Target, Protein C10 from Suessiales: MAAPAMPTITPELAGQMVDKAIVALEDEATKKKVEEIITKAKEAEPEDQVKRQMLMMQEILPLAKSVVGDSWKEWGVTEENAMMVMMQVQMMAMMDPVLQPKAAKVMSFVQGQVGA

Starting design, an 85-residue minibinder: MSEEKRERRERKRALRKKFLRLFAKYLRMYKERKRSLEEAIEEAKGTSPEEAKELEEAKEALDEIMKKYVKTNLLFLEVIFGDDD

Predicted structure:
Amino acid sequence: MAAPAMPTITPELAGQMVDKAIVALEDEATKKKVEEIITKAKEAEPEDQVKRQMLMMQEILPLAKSVVGDSWKEWGVTEENAMMVMMQVQMMAMMDPVLQPKAAKVMSFVQGQVGA
Amino acid sequence: MSEEKRERRERKRALRKKFLRLFAKYLRMYKERKRSLEEAIEEAKGTSPEEAKELEEAKEALDEIMKKYVKTNLLFLEVIFGDDD
């Protein structure tokens, strides 16, 4: 197994990667899947916010990892390293005041706080 | 317990350990950035109150988004790495 080298994440690259992640996450089919996940979790745990959050995350995180990872393939991101790359890109983006709102948007999506 | 289950569990634990190391590194980066902002704020208070205010707002924004980052990564830890078969 020869894993491709991960790129050095600069603030400029982090911005490009966050922008592409937002486009991928805001895809209509992806948004519809996330809305269904949220609705299912609300029906399963209408009174327990903590359990509801965990149910949502169990399905949203694999979806986000797949969708974001696919959008980042040109930078050497694979299924194996996608989570670590996401951590790094988010850290770099949130250290830049211009990118902070975009980084917050991606993190809110992952937490199941999309829409409404 | 099958050999494949044991190997999968060990790979997951190794990834969890790597995740925690990166998370700790990034918490240090945040602390260093926050300290740098605090120093810049104190210096600016003596020369430019307007700049000091802007830096305080930047520090508050950094703290707020860092709370979101920590929550996200703790949820990653629980959801992705919390299941040991």
């Amino acid at each position: 197994m020869a894993a491709p080298a991960m790129p050095t994440i600069t603030p400029e690259l982090a911005g490009q990667m966050v922008d592409k992640a937002i486009v991928a996450l805001e895809d209509e089919a992806t948004k519809k899947k996330v809305e269904e996940i949220i609705t299912k979790a609300k029906e399963a745990e209408p009174e327990d916010q903590v359990k509801r959050q965990m149910l949502m995350m169990q399905e949203i995180l694999p979806l986000a990892k797949s969708v974001v990872g696919d959008s980042w393939k040109e930078w050497g991101v694979t299924e194996e390293n996608a989570m670590m790359v996401m951590m790094q890109v988010q850290m770099m983006a949130m250290m830049d005041p211009v990118l902070q709102p975009k980084a917050a948007k991606v993190m809110s999506f992952v937490q199941g706080q999309v829409g409404a | 317990m099958s050999e494949e289950k044991r190997e999968r569990r060990e790979r997951k634990r190794a990834l969890r350990k790597k995740f925690l190391r990166l998370f700790a590194k990034y918490l240090r980066m945040y602390k260093e950035r926050k300290r740098s902002l605090e120093e810049a704020i104190e210096e600016a208070k003596g020369t430019s109150p307007e700049e000091a205010k802007e830096l305080e707002e930047a520090k508050e924004a950094l703290d707020e988004i860092m709370k979101k980052y920590v929550k996200t990564n703790l949820l990653f830890l629980e959801v992705i790495f919390g299941d040991d078969d």

Two binder helices lay against a mostly helical, methionine-rich face of the target. Helix 1 covered target Met84, Met87, Met91 and Met95, while helix 2 ran from target Met94 and Met107 to Met54, Met57 and Leu61. Several target glutamines offered hydrogen bonds around this greasy surface. All structures and outcomes here are computed predictions, untested by experiment.

## Step 1: Met66 and Thr72

Each step mutated the best binder so far, called the parent sequence. The first combined Met66 to Phe and Thr72 to Glu on helix 2. Met66 had touched target Met91 and Met94, while Thr72 had met target Met107 and hydrogen-bonded to Gln111. The variant scored far below the parent, with no reliable pose. Burying a charge may have hurt, but neither mutation was tested alone.

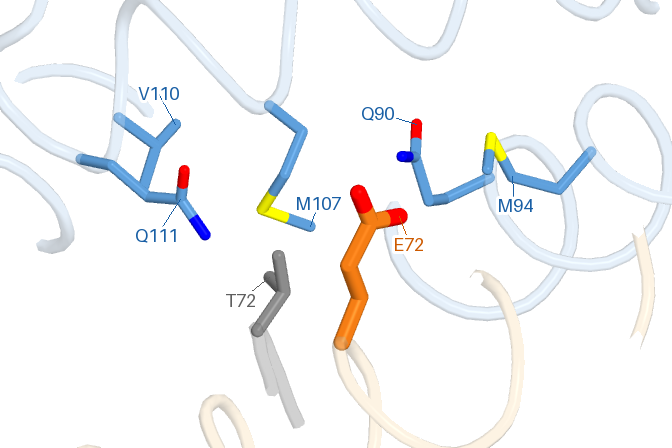
Thr72 to Glu near target Met107 and Gln111, with the old side chain gray, the new one orange and target residues blue. These views use one predicted model apiece and draw its polar contacts as dashes; some don't hold up in repeat predictions, and the text doesn't count them.

## Step 2: Met29 and Glu78

Met29 to Lys was paired with Glu78 to Ile. Met29 had grazed target Met95, and Glu78 had rested on target Met54. Computed binding went down sharply. The binder could not be placed confidently, leaving the cause unclear.

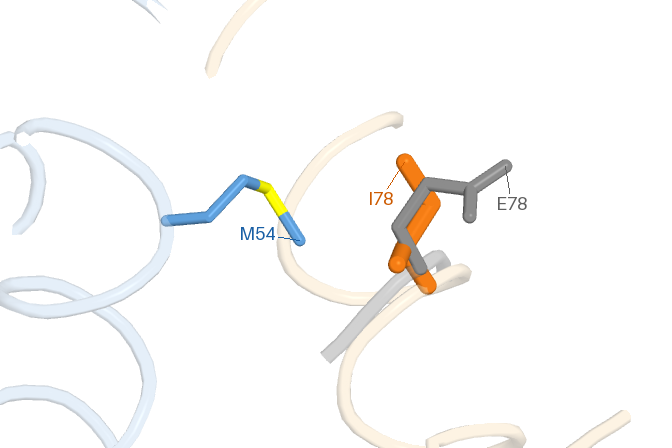
Glu78 to Ile beside target Met54, overlaid on the parent's pose.

## Step 3: Phe23 and Arg33

Phe23 to Ala and Arg33 to Ile altered helix 1, where Phe23 had brushed target Met87 and Arg33 had lain against target Met95. This pair scored far below the parent and gave no dependable pose. Both side chains shrank, so lost packing was one possibility.

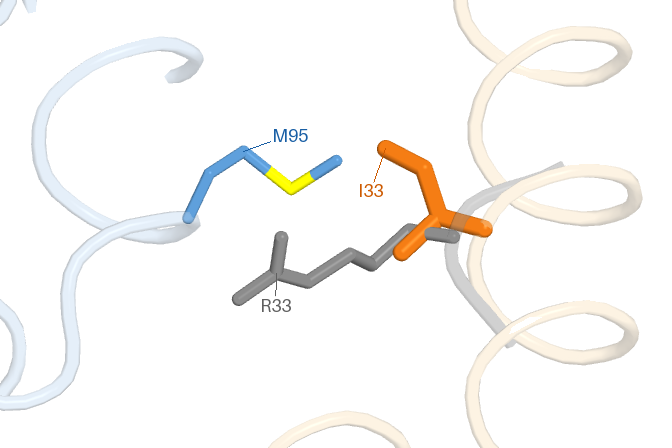
Arg33 to Ile beside target Met95, overlaid on the parent's pose.

## Step 4: Leu22

Leu22 to Tyr enlarged a helix 1 residue that sat against target Met84 and Met87. Computed binding went down. The pose was uncertain, but a bulky ring with a polar tip may have fitted poorly among the methionines.

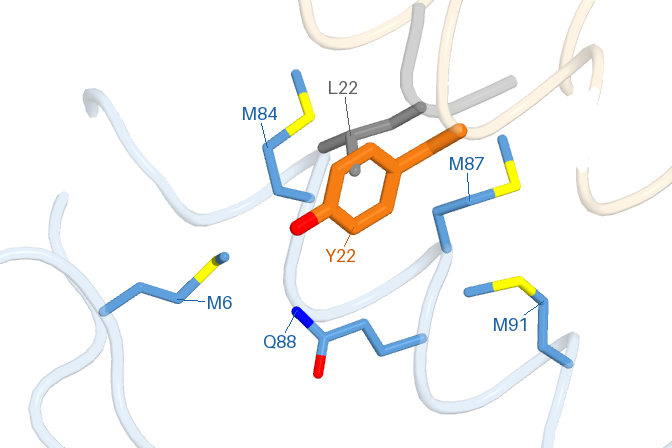
Leu22 to Tyr near target Met84, Met87 and Met91.

## Step 5: Ile65

Ile65 to Phe changed the helix 2 residue surrounded by target Met94, Gln100, Ala103, Ala104 and Met107. The variant scored above the parent and replaced it. The ring kept those contacts and reached target Gln90 and Ala93, probably filling the pocket more completely. Elsewhere, binder Arg11 gained a salt bridge to target Glu80.

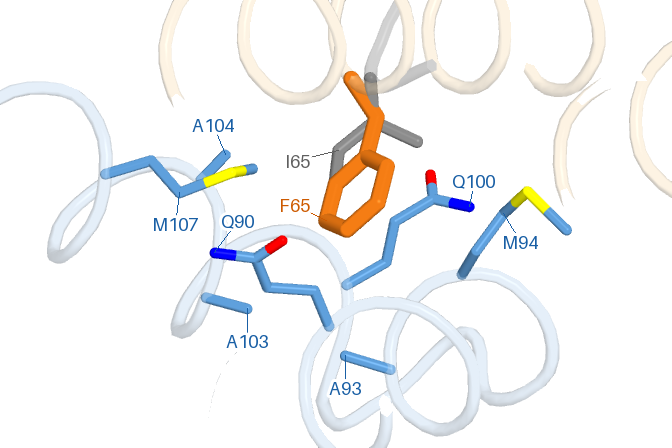
Ile65 to Phe among target Gln90, Ala93, Met94 and Met107.

## Step 6: Lys18 and Phe81

Lys18 to Gln came with Phe81 to Tyr. The old residues had touched target Met84 and Met83, respectively. Computed binding went up sharply, and both mutations were carried forward. Those contacts remained, Gln18 added target Ala3, and binder Arg11 and Ala14 engaged the target's N-terminal loop. Securing that loop may have helped, though the two mutations' shares were not separated.

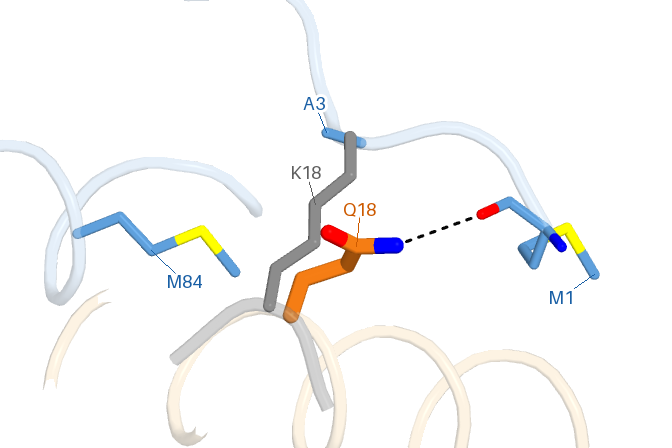
Lys18 to Gln with target Met1, Ala3 and Met84.

## Step 7: Tyr26

Tyr26 to Arg replaced a helix 1 ring lying on target Met87, Gln88 and Met91. The result scored far below the parent sequence. Arginine still touched both methionines and hydrogen-bonded to target Gln88, but its charge was probably unwelcome in such nonpolar surroundings.

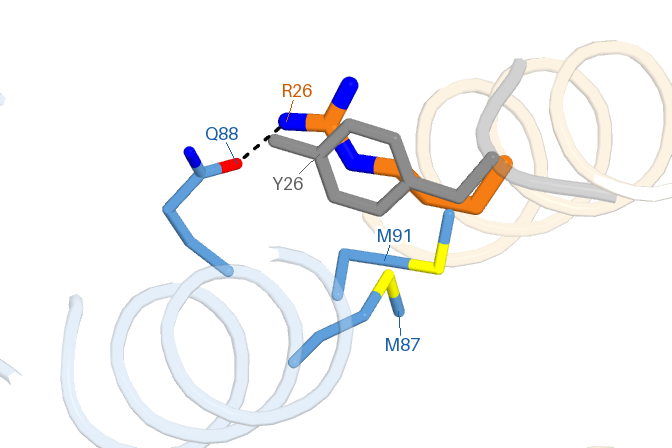
Tyr26 to Arg with target Met87, Gln88 and Met91.

## Step 8: Phe65

Phe65 to Val put a small, branched residue in the pocket lined by target Ala93, Met94 and Met107. Computed binding went down steeply. Valine made no lasting contact with the target, apparently being too short to reach in.

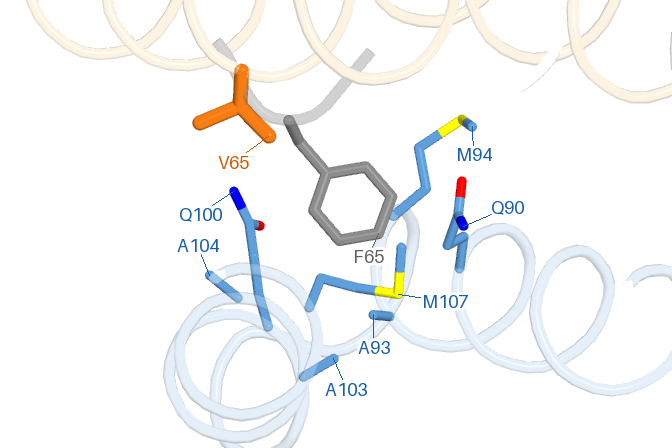
Phe65 to Val with target Ala93, Met94 and Met107.

## Step 9: Tyr81

Near the end of helix 2, Tyr81 to Trp enlarged the ring touching target Met83. It scored far below the parent. That contact survived, but binder Arg11 lost its hydrogen bond to the target Ala2 backbone and binder Asn73 left target Met87, suggesting that the extra bulk shifted the binder.

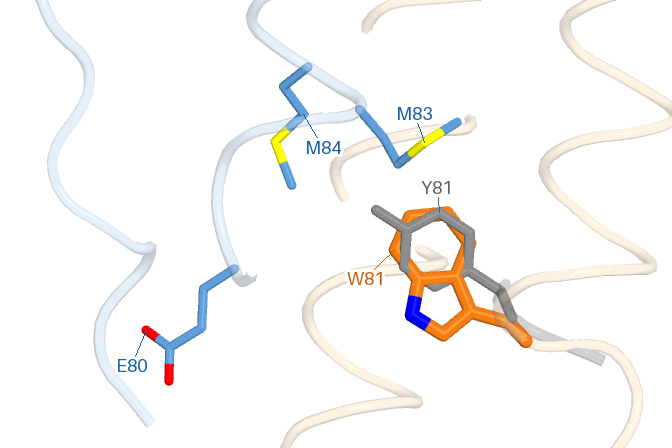
Tyr81 to Trp near target Glu80, Met83 and Met84.

## Step 10: Lys68

Lys68 to Arg kept the charge of a helix 2 residue that touched target Ala104 and Met107 and hydrogen-bonded to Ser108 and, through its backbone, Gln111. Computed binding went down. Arginine made the same contacts, so they did not explain the result, although binder Lys71 lost a hydrogen bond to target Gln53.

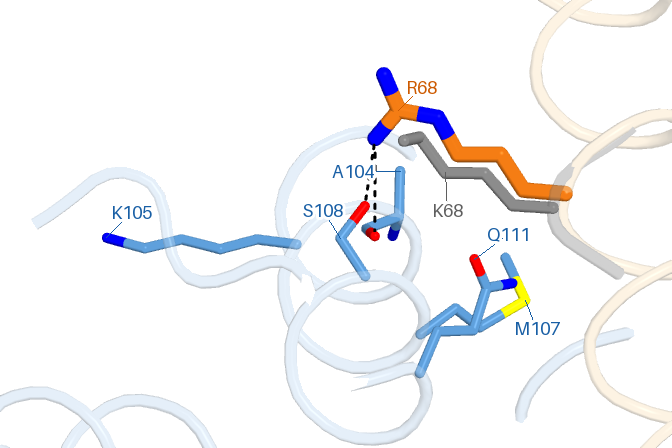
Lys68 to Arg with target Ala104, Met107, Ser108 and Gln111.

## Step 11: Ile80

Ile80 to Leu moved the branch point of a helix 2 side chain facing target Leu61 and Met83. The variant scored below the parent. Leucine kept both partners, but helix 1 lost contacts with target Ala2 and Glu80, perhaps through a small change in seating.

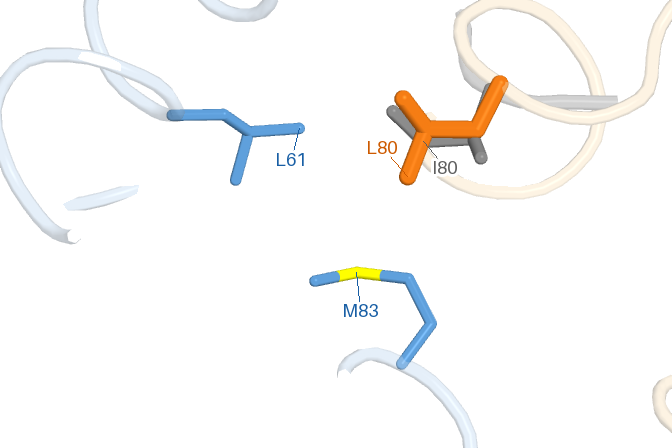
Ile80 to Leu with target Leu61 and Met83.

## Step 12: Phe65

Phe65 to Leu swapped the ring that spanned the target pocket from Gln90 to Met107 for an aliphatic chain. Computed binding went down a long way. Leucine reached only target Gln100 and Ala104, implying that hydrophobicity could not substitute for the ring's size and flat shape.

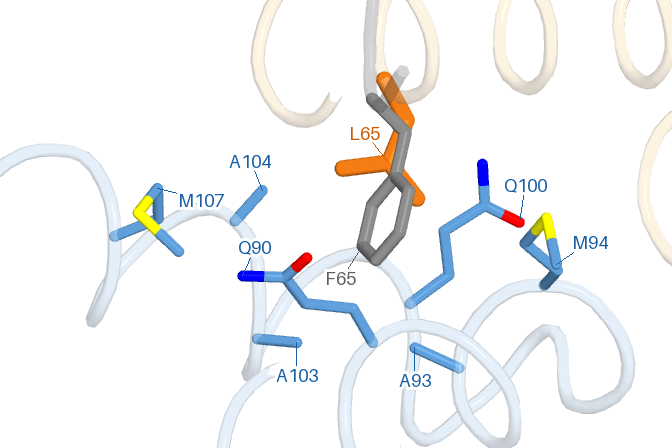
Phe65 to Leu with target Met94, Gln100, Ala104 and Met107.

## Step 13: Tyr30

Tyr30 to Phe removed the hydroxyl from a helix 1 residue that only skimmed target Met94. It scored about level with the parent, which was retained. Phe30 settled against target Met91 and Met94, but binder Phe65 and Met66 lost contacts, possibly cancelling the gain.

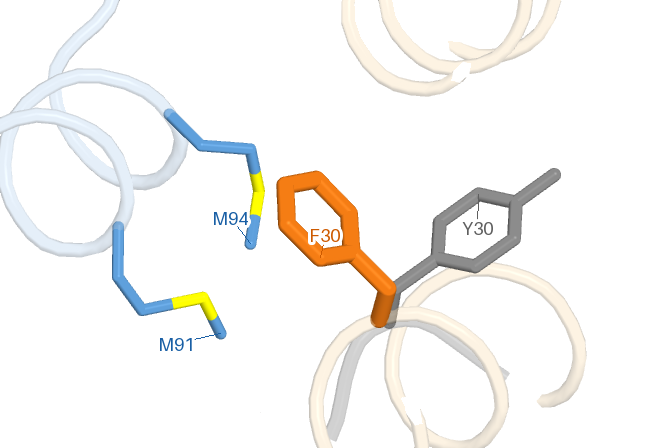
Tyr30 to Phe with target Met91 and Met94.

## Step 14: Leu22 and Val79

Leu22 to Glu was combined with Val79 to Phe. Leu22 had contacted target Met84 and Met87, and Val79 target Met54, Met57 and Gln58. Together they scored far below the parent. Glu22 held a charge against the same methionines, Phe79 traded target Met57 for Leu61, and several contacts with the target's N-terminal loop disappeared. Either mutation could have been responsible.

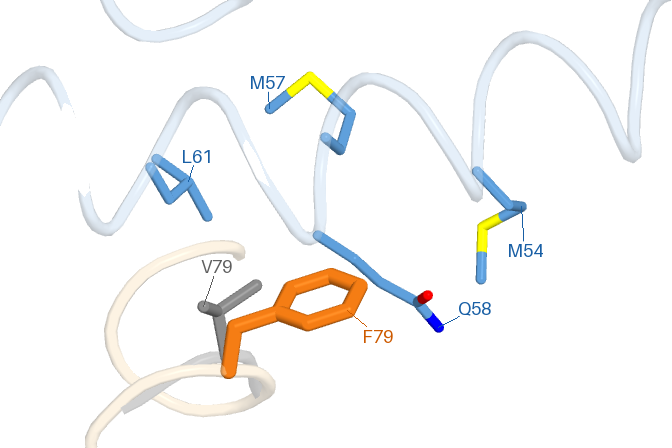
Val79 to Phe with target Met54, Met57, Gln58 and Leu61.

## Step 15: Tyr69

Tyr69 to Trp widened a helix 2 ring set against target Met87, Gln90 and Met91. Computed binding hardly moved, and the parent stayed. Tryptophan added target Met107 and a hydrogen bond to Gln90, so more contacts here brought no evident benefit.

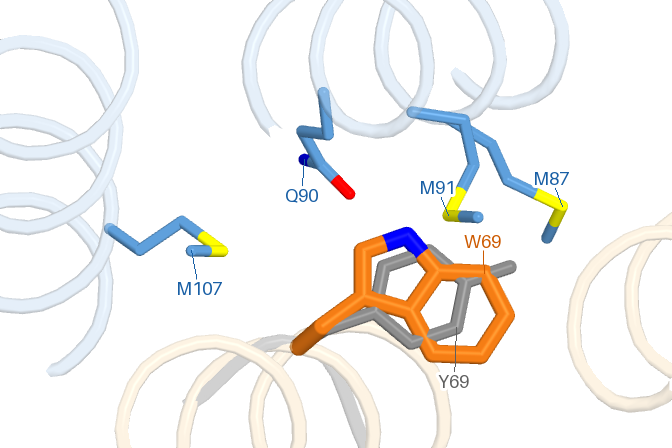
Tyr69 to Trp with target Met87, Gln90, Met91 and Met107.

## Step 16: Tyr69

Tyr69 to Ala removed that same ring from target Met87, Gln90 and Met91. Computed binding went up, making this the parent sequence. Ala69 touched only target Met107, but binder Leu22 and Lys25 now reached target Met91, and binder Tyr26 hydrogen-bonded to target Gln90. The small residue probably let helix 1 settle closer than either ring had allowed.

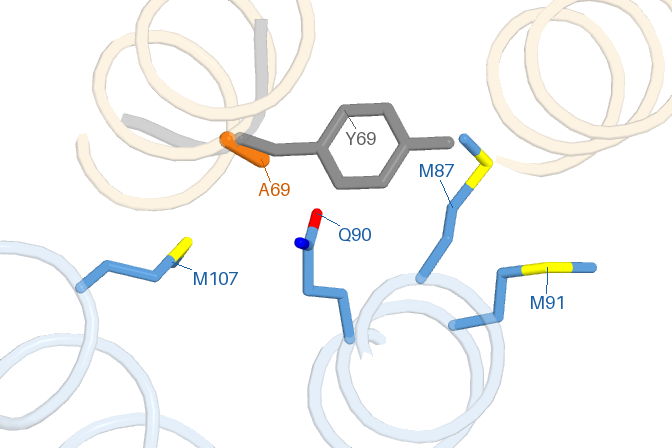
Tyr69 to Ala with target Met87, Gln90, Met91 and Met107.

## Step 17: Tyr26

Tyr26 to Gln replaced a ring that now touched target Met87, Met91 and Met94 and hydrogen-bonded to Gln90. The variant scored about the same and was not kept. Glutamine preserved the hydrogen bond and the first two methionine contacts. This suggested that arginine's problem had been charge or length, although the parent differed then.

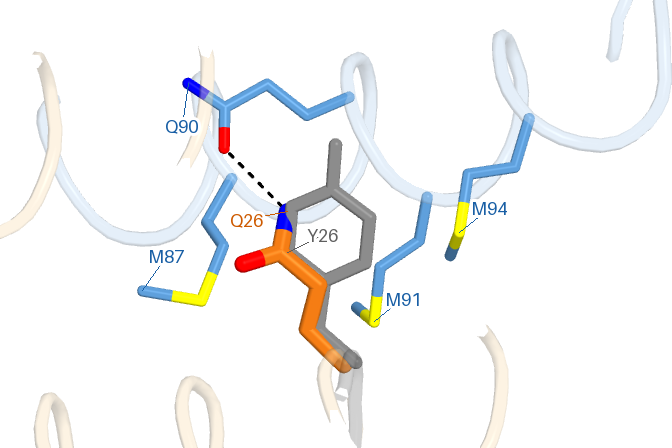
Tyr26 to Gln with target Met87, Gln90, Met91 and Met94.

## Step 18: Leu22

Leu22 to Ala trimmed a side chain touching target Met84, Met87 and Met91. Computed binding was essentially unchanged, and leucine stayed. Alanine reached only target Met84, so the lost packing apparently mattered little.

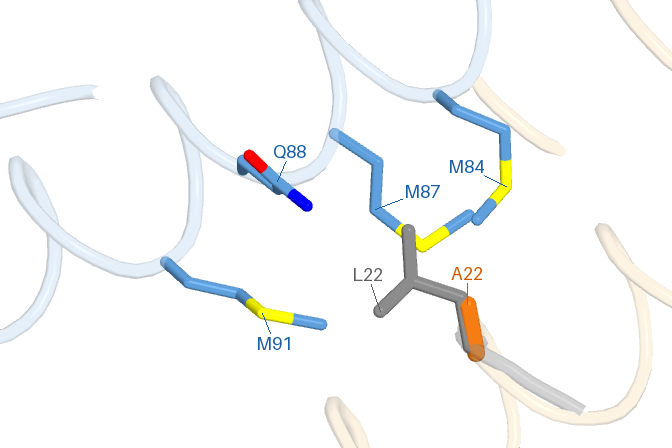
Leu22 to Ala with target Met84, Met87 and Met91.

## What the predictions favor

The best design overall came from step 16 and scored far above the start. It carried Lys18 to Gln, Ile65 to Phe, Tyr69 to Ala and Phe81 to Tyr.

Its sequence: MSEEKRERRERKRALRKQFLRLFAKYLRMYKERKRSLEEAIEEAKGTSPEEAKELEEAKEALDEFMKKAVKTNLLFLEVIYGDDD

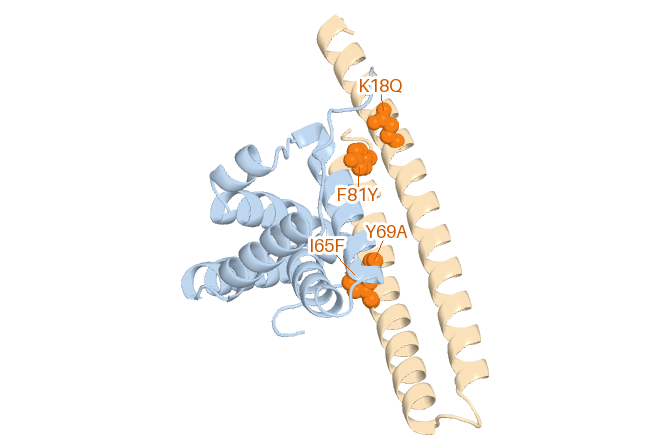
The final complex, with the target pale blue, the binder pale orange and side chains that differ from the start as orange spheres.

The predictions favored a largely nonpolar binder face over the target's methionines. The clearest preference was at binder position 65, where Phe scored above Ile and far above Leu and Val. Nearby position 69 did best with a small alanine. Gln18 and Tyr81 were favored as a pair, Lys over Arg at 68, and Ile over Leu at 80. Position 26 accepted either Tyr or Gln as a neutral hydrogen-bond partner for target Gln90, position 22 accepted Leu or Ala, and position 30 Tyr or Phe. Binder Phe19, Thr72, Leu75, Phe76 and Val79 also carried the modelled interface, but were never varied alone.

The predictions argued against shrinking position 65, placing Arg at 26, or adding bulk with Tyr at 22 or Trp at 81. New charges beside the methionines at 22, 29 and 72 also looked risky, though that evidence came only from paired mutations.